Side-chain changes in a minibinder against a head decoration protein

The surface covered by the binder on this head decoration protein from Pseudomonadota included a helical face, the neighbouring loops and a few strand residues, with nonpolar patches lying between charged groups. The binder was a helical miniprotein of 65 residues. All structures and outcomes were computed rather than measured, so each statement about binding is a prediction from a modelled interface.

Target sequence: MAYRTFVEPVRAGAFLRSQGPGDISRDNAVLASGAGACPTGTVLGRVMATGKYVPLDPAAATGAEVASAILFRDVDATSSDVPCGVVARLAEVKADLLVWPAGISPEDKAAAIGQLAVNFIILR

Starting binder sequence: SFFYFFDGFSDEEKERKLKIFSIQTAENLRRMIELGAPEEYIEAGIDNLIELIDEYLEVYRRNHQ

The predicted pose of the binder on its target:
């Protein structure tokens, strides 16, 4: 029985089928100011200059164009940097529950899926 | 092995993307080692990084001749 606030429609980490033992799959991170309201399962890229995450942007040249992690819980970073948890490695995830940039091309999505797999984030 | 979907990009774009991807992959491998990931994943991660670096080097050489 759950004692905590019920989050509808998607619970934090609902995309996650499995992960490695302990804390090996997840990092404490920062979702960068301006990222907007990002739901659990948002596919993220990392801005190399700052180390902060933003939603994947295949057109970027900052590092944000490489899929590197998946947002663990809903976070609203519209007006400020927000601390967040990300799944960065060694996880099996539900493909249908991932959140992609609007209008992402099939080619860019396939590339992103391969990029996640290089760090052992496997979509099923 | 794994898929790279950079084939449609110019060599200049490929070089930039492969550089970023290689750096991020190396950083993630370091974290895996620090966090005590199972040895088979560390070995597979090393193999992934070698493949990325080989591809990056190949493109780098084409762009700098």

In the starting model, binder helix 1 made most of the contacts. Its F21 lay against target V66, Q115 and V118, its N28 hydrogen-bonded to target A88 and R89, and its R16, E27 and R31 formed salt bridges. The N-terminal loop and helix 2 also reached the target. Each variant was compared with the current lead, initially this design.

The first change, L35Y, replaced a helix 1 leucine that rested against target I24. The variant ranked lower. Tyrosine kept that contact and reached target D23, while binder T25 lost its contact with target V118. An aromatic ring may have suited this loop less well than the smaller leucine.

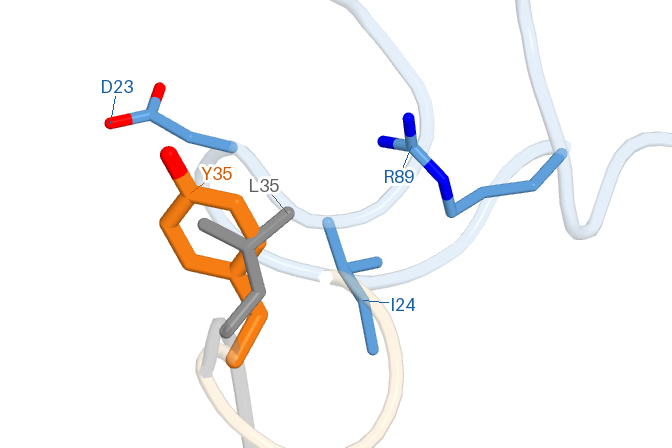
L35Y near target D23, I24 and R89, with the old side chain in gray, the new one in orange and target residues in blue. Each close-up shows one of several predicted models, with close polar atoms joined by dashes; the text follows the consensus of the predictions, so the two can differ.

A44V enlarged a helix 2 alanine that faced target F120. The change was predicted to weaken binding. Valine still met F120, but binder N48 lost its hydrogen bond to the backbone of target V118, suggesting that added bulk disturbed the close approach of helix 2.

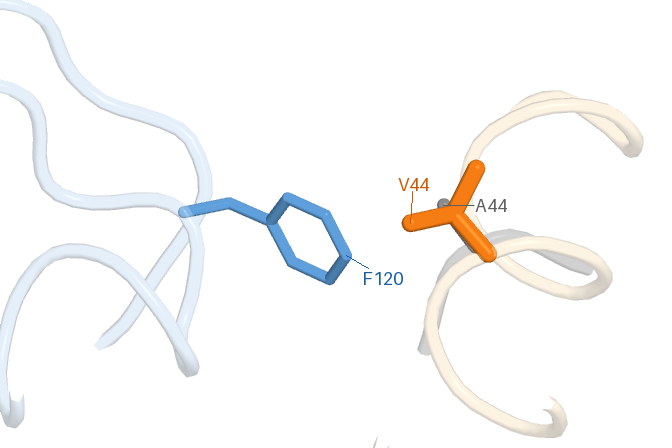
A44V beside target F120.

A37R altered the loop between the binder helices, where alanine only grazed target I24 and L90. The modelled interface deteriorated sharply. Arginine made fuller contact with both residues, so lost contacts did not explain the result. The turn may have had little room for a long side chain.

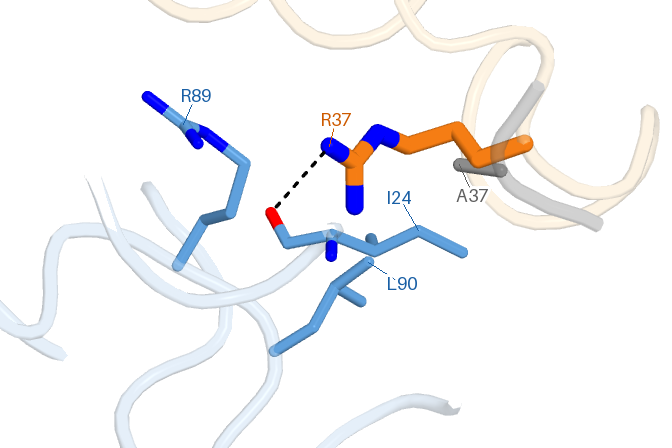
A37R with target I24, R89 and L90.

The next variant combined A37L, at the same loop alanine, with R31W. Binder R31 had formed a salt bridge with target D27 while lying near the like charge of target R89. The pair came out far behind in the prediction. Leucine settled against target I24 and L90, whereas tryptophan gave up the salt bridge and scarcely reached R89. Loss of the charge pair, crowding at the turn, or both could have been responsible.

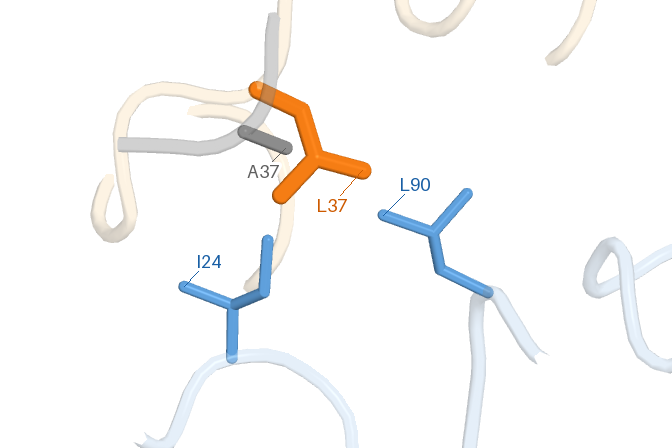
A37L with target I24 and L90.

F2V and F21Y together changed two phenylalanines that touched target V118, with F21 also covering target V66 and Q115. This variant was predicted to destabilize the complex. V2 made no lasting contact, while Y21 kept its neighbours and added hydrogen bonds to the backbone of target G114 and Q115. This comparison alone could not apportion the cost.

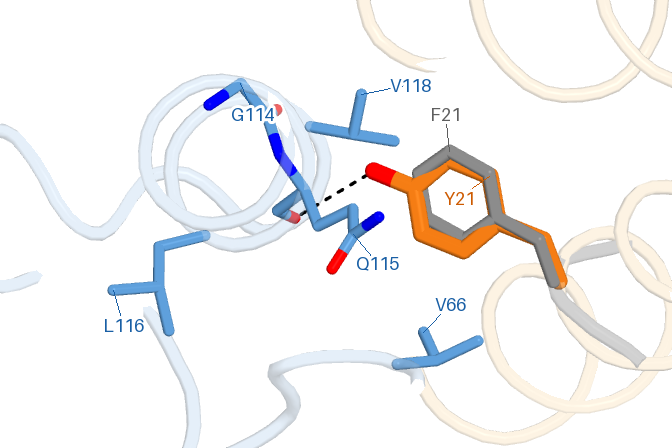
F21Y among target V66, G114, Q115, L116 and V118.

A37E and A44Q put longer, polar side chains in place of the alanine near target I24 and L90 and the alanine against target F120. The variant ranked much lower. Each new residue contacted the same nonpolar partners, and binder F5 lost touch with target A110. Extra bulk was a plausible cause at either site, perhaps compounded by drawing polar groups out of water.

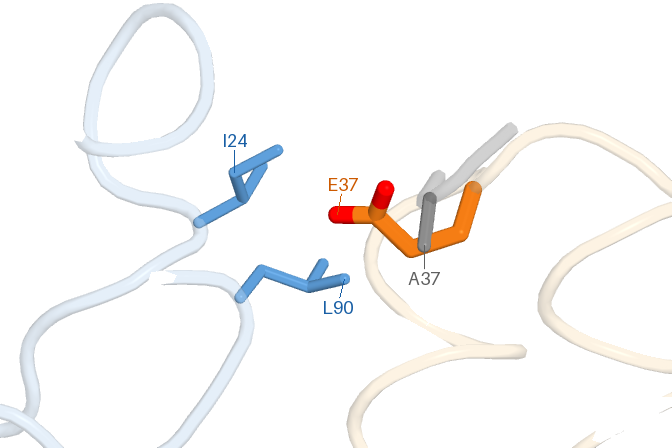
A37E beside target I24 and L90.

F5L changed an N-terminal loop residue that lay on target A110 and A111. The ranking was essentially unchanged, and the starting design remained the current lead. Leucine sat further along the target helix, at G114 and Q115, and binder T25 lost its contact with target V118. The loop appeared able to trade one patch for another at little cost.

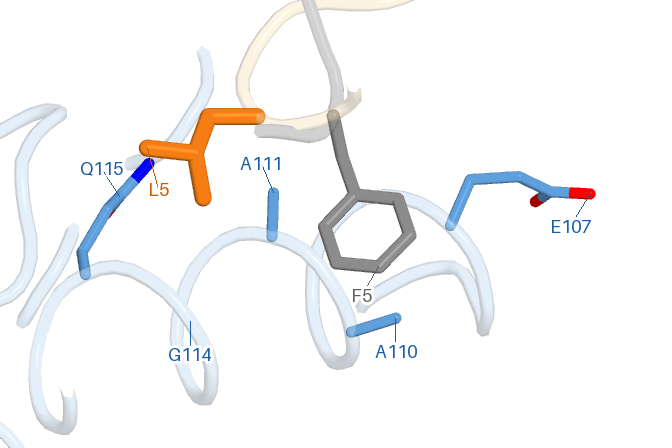
F5L along target E107, A110, A111, G114 and Q115.

K17R exchanged one positive residue for another in helix 1, where lysine had only brushed target P58 and E65. The modelled interface improved, and the variant became the current lead. Arginine hydrogen-bonded to the P58 backbone and lay against E65. Its longer reach and broad guanidinium group probably made these contacts possible, outweighing those lost between binder F5 and target A110 and between binder T25 and target V118.

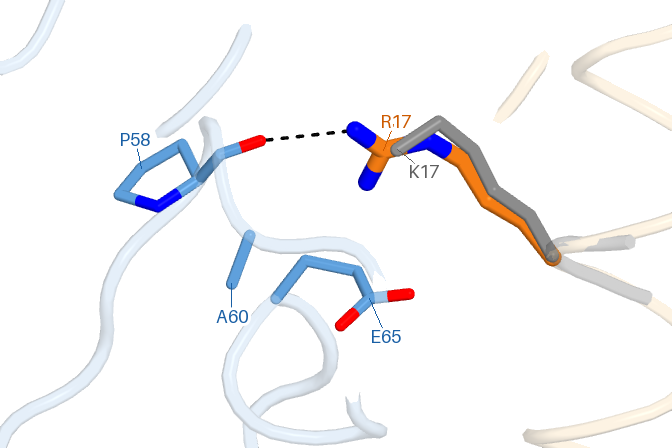
K17R with target P58, A60 and E65.

F2I and E13K were then added together. Binder F2 had touched target V118, and E13 had no consistent partner. The pair was predicted to strengthen binding and was carried forward with K17R. I2 made no lasting contact, but K13 formed a salt bridge with target D108. Binder F6 and F9 engaged target A111, with F6 also reaching target Q115, while binder R16 let go of target A61 and E65. Both the new charge pair and the rearranged loop may have helped, and neither change was tested alone.

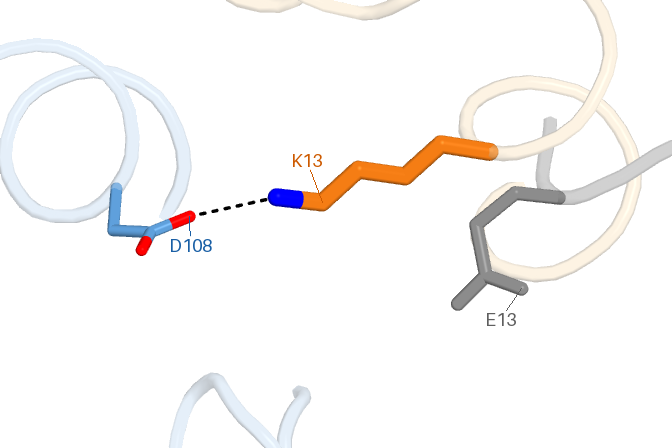
E13K and target D108.

T25I and R31K changed a threonine at the fringe of target V118 and N119 and the arginine paired with target D27. The variant fell far behind the current lead in the prediction. I25 contacted V118, and K31 kept the salt bridge while remaining close to the positive target R89. Further away, binder K13 lost target D108, and binder F6 and F9 left target A111. One or both changes may have shifted how the helix sat.

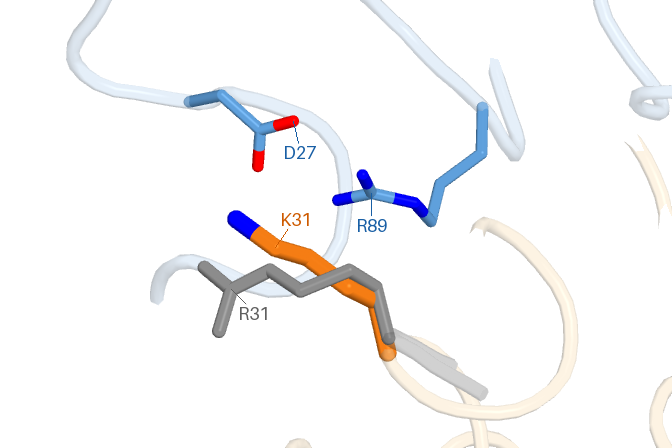
R31K with target D27 and R89.

F3Y added a hydroxyl to a loop phenylalanine that made only glancing contact with target V118. It ranked lower. Tyrosine engaged V118 more fully, but binder F6 lost target A111 and Q115, and binder F9 also lost A111. The local gain seemed to come at the expense of the neighbouring aromatic contacts.

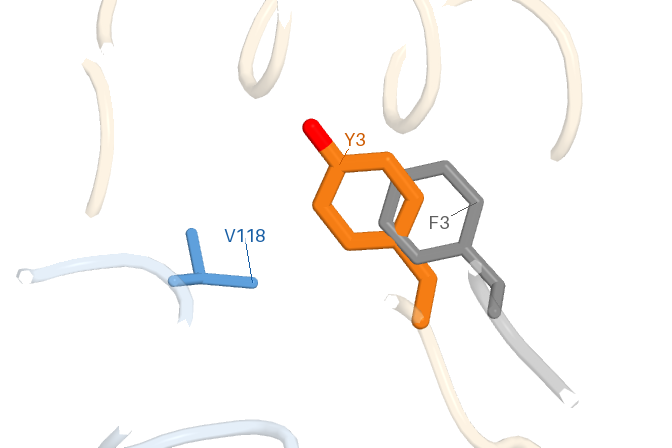
F3Y beside target V118.

K13E and N28M reversed the charge facing target D108 and replaced the asparagine that hydrogen-bonded to target R89 and the backbone of target A88. The combination was predicted to destabilize the complex greatly. E13 had no stable partner, M28 retained only target N119, and binder F6 and F9 lost their contacts. Glutamate cannot form a salt bridge with aspartate, and methionine lacks the hydrogen-bonding amide, so either change could have contributed.

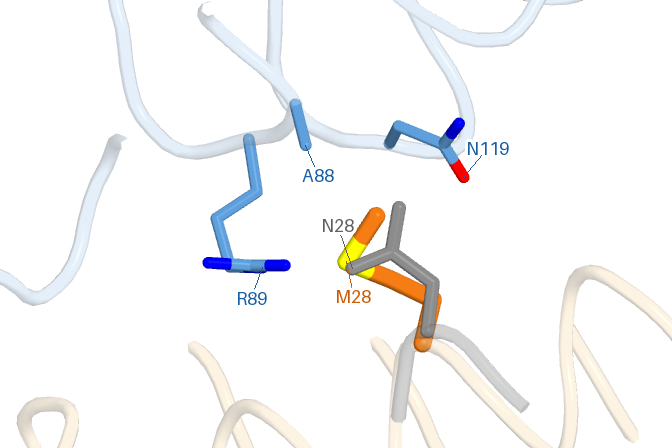
N28M with target A88, R89 and N119.

Q24Y and A37I enlarged a glutamine lying against target M48 and V66 and the loop alanine near target I24 and L90. The modelled interface deteriorated. Y24 extended to target R46 and G63 and hydrogen-bonded to the backbone of R46 and M48, while I37 rested on I24 and L90. However, binder M32 lost target R89, and binder N48 lost its hydrogen bond to target V118. Accommodating one or both larger residues may have displaced these contacts.

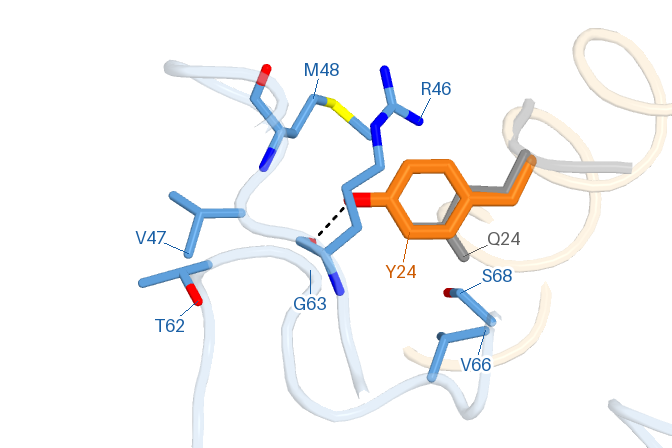
Q24Y among target R46, M48, G63, V66 and their neighbours.

F21Y was next made alone, at the ring that covered target V66, Q115 and V118. It was predicted to weaken binding. Tyrosine again hydrogen-bonded to the backbone of target G114 and Q115, and binder R17 gained a salt bridge with target D108. Yet binder F5, F6 and Q24 lost contact with target A111, Q115 and V66, respectively. Fitting a hydroxyl into this site probably cost more than its hydrogen bonds returned, which may also have applied when it was paired with F2V.

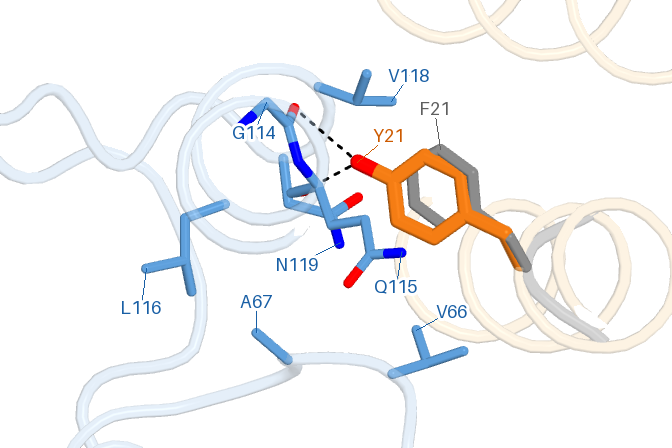
F21Y with target V66, G114, Q115, V118 and nearby residues.

I20V shortened a helix 1 residue that touched target G63 and V66. The variant was about level with the current lead and was not retained. Valine kept V66 and met target M48 in place of G63, suggesting that either branched nonpolar side chain could serve here.

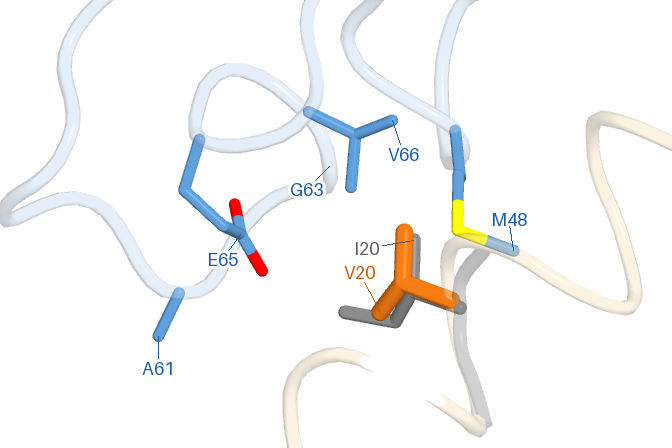
I20V near target M48, A61, G63, E65 and V66.

L35W replaced the leucine against target I24 with tryptophan. It came out behind in the prediction. The indole kept I24, reached target P21 and hydrogen-bonded to target D23. These contacts did not account for the outcome, although it agreed with L35Y in suggesting that large aromatic residues fitted this position less well.

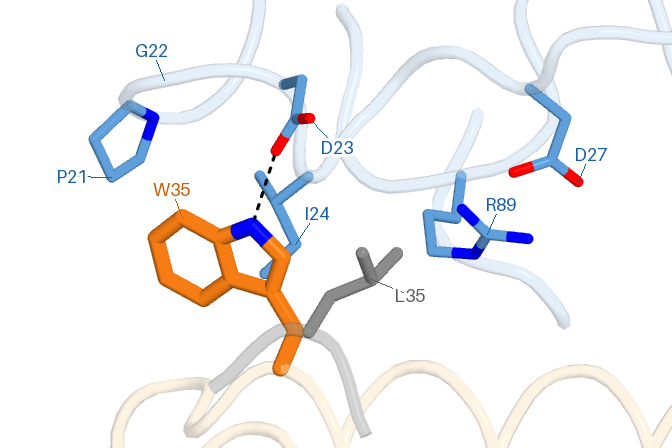
L35W with target P21, G22, D23, I24, D27 and R89.

F5E and N28F changed the phenylalanine that now lay across target A111, G114 and V118 and the asparagine bonded to target A88 and R89. The variant ranked far lower. E5 made no persistent contact. F28 touched target R89, N119 and F120 without the former hydrogen bonds, and binder N48 lost its hold on target V118. A charge facing a nonpolar patch and the missing amide were both plausible causes.

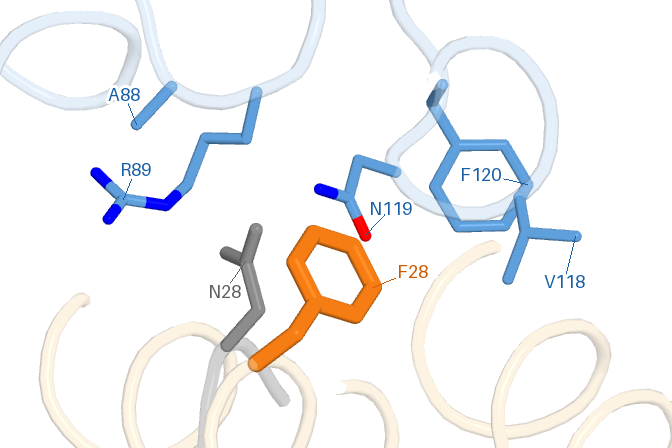
N28F among target A88, R89, V118, N119 and F120.

Q24M replaced the glutamine against target M48 and V66 with a nonpolar residue of similar length. Predicted binding was about the same, and the change was not kept. Methionine preserved both contacts and added target R46, suggesting that the amide at this position was dispensable in the current lead.

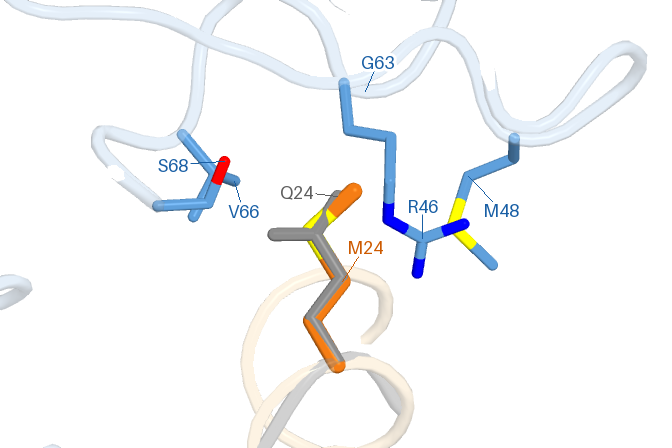
Q24M with target R46, M48, G63, V66 and S68.

The best design overall carried F2I, E13K and K17R. It ranked higher than the starting design, and its interface was predicted with confidence.

Final binder sequence: SIFYFFDGFSDEKKERRLKIFSIQTAENLRRMIELGAPEEYIEAGIDNLIELIDEYLEVYRRNHQ

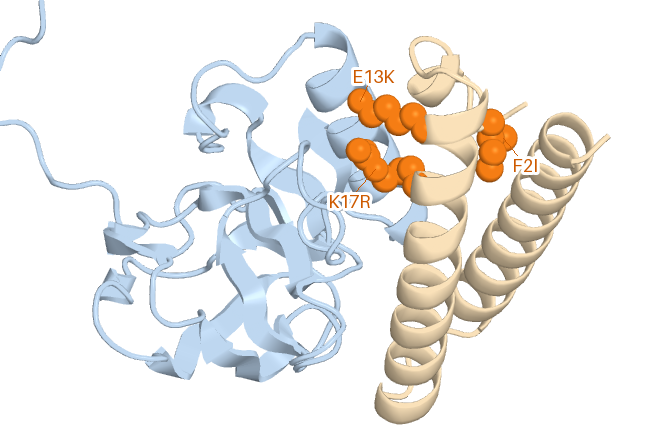
The final complex, with the target in pale blue, the binder in pale orange and side chains that differ from the start as orange spheres.

Taken together, the predictions favored positive side chains early in binder helix 1: arginine at position 17 to reach target P58 and E65 and, with less direct support, lysine at 13 opposite target D108. The nonpolar interface rested on binder F21 against target V66, Q115 and V118, on F5, F6 and F9 along the target helix, and on M32, Y41 and A44 around target F120. The best model also retained hydrogen bonds from binder N28 and N48 and salt bridges from binder E27 and R31 to target R46 and D27. Every variant that replaced N28 or R31 ranked far lower, although each carried a second change.

The predictions tolerated leucine at binder position 5, valine at 20 and methionine at 24. They favored keeping alanine at 37 and 44, leucine rather than a large aromatic at 35, and phenylalanine rather than tyrosine at 3 and 21. Above all, they argued against bulk that added local contacts while disturbing the N-terminal phenylalanines or the hydrogen bond from binder N48 to target V118.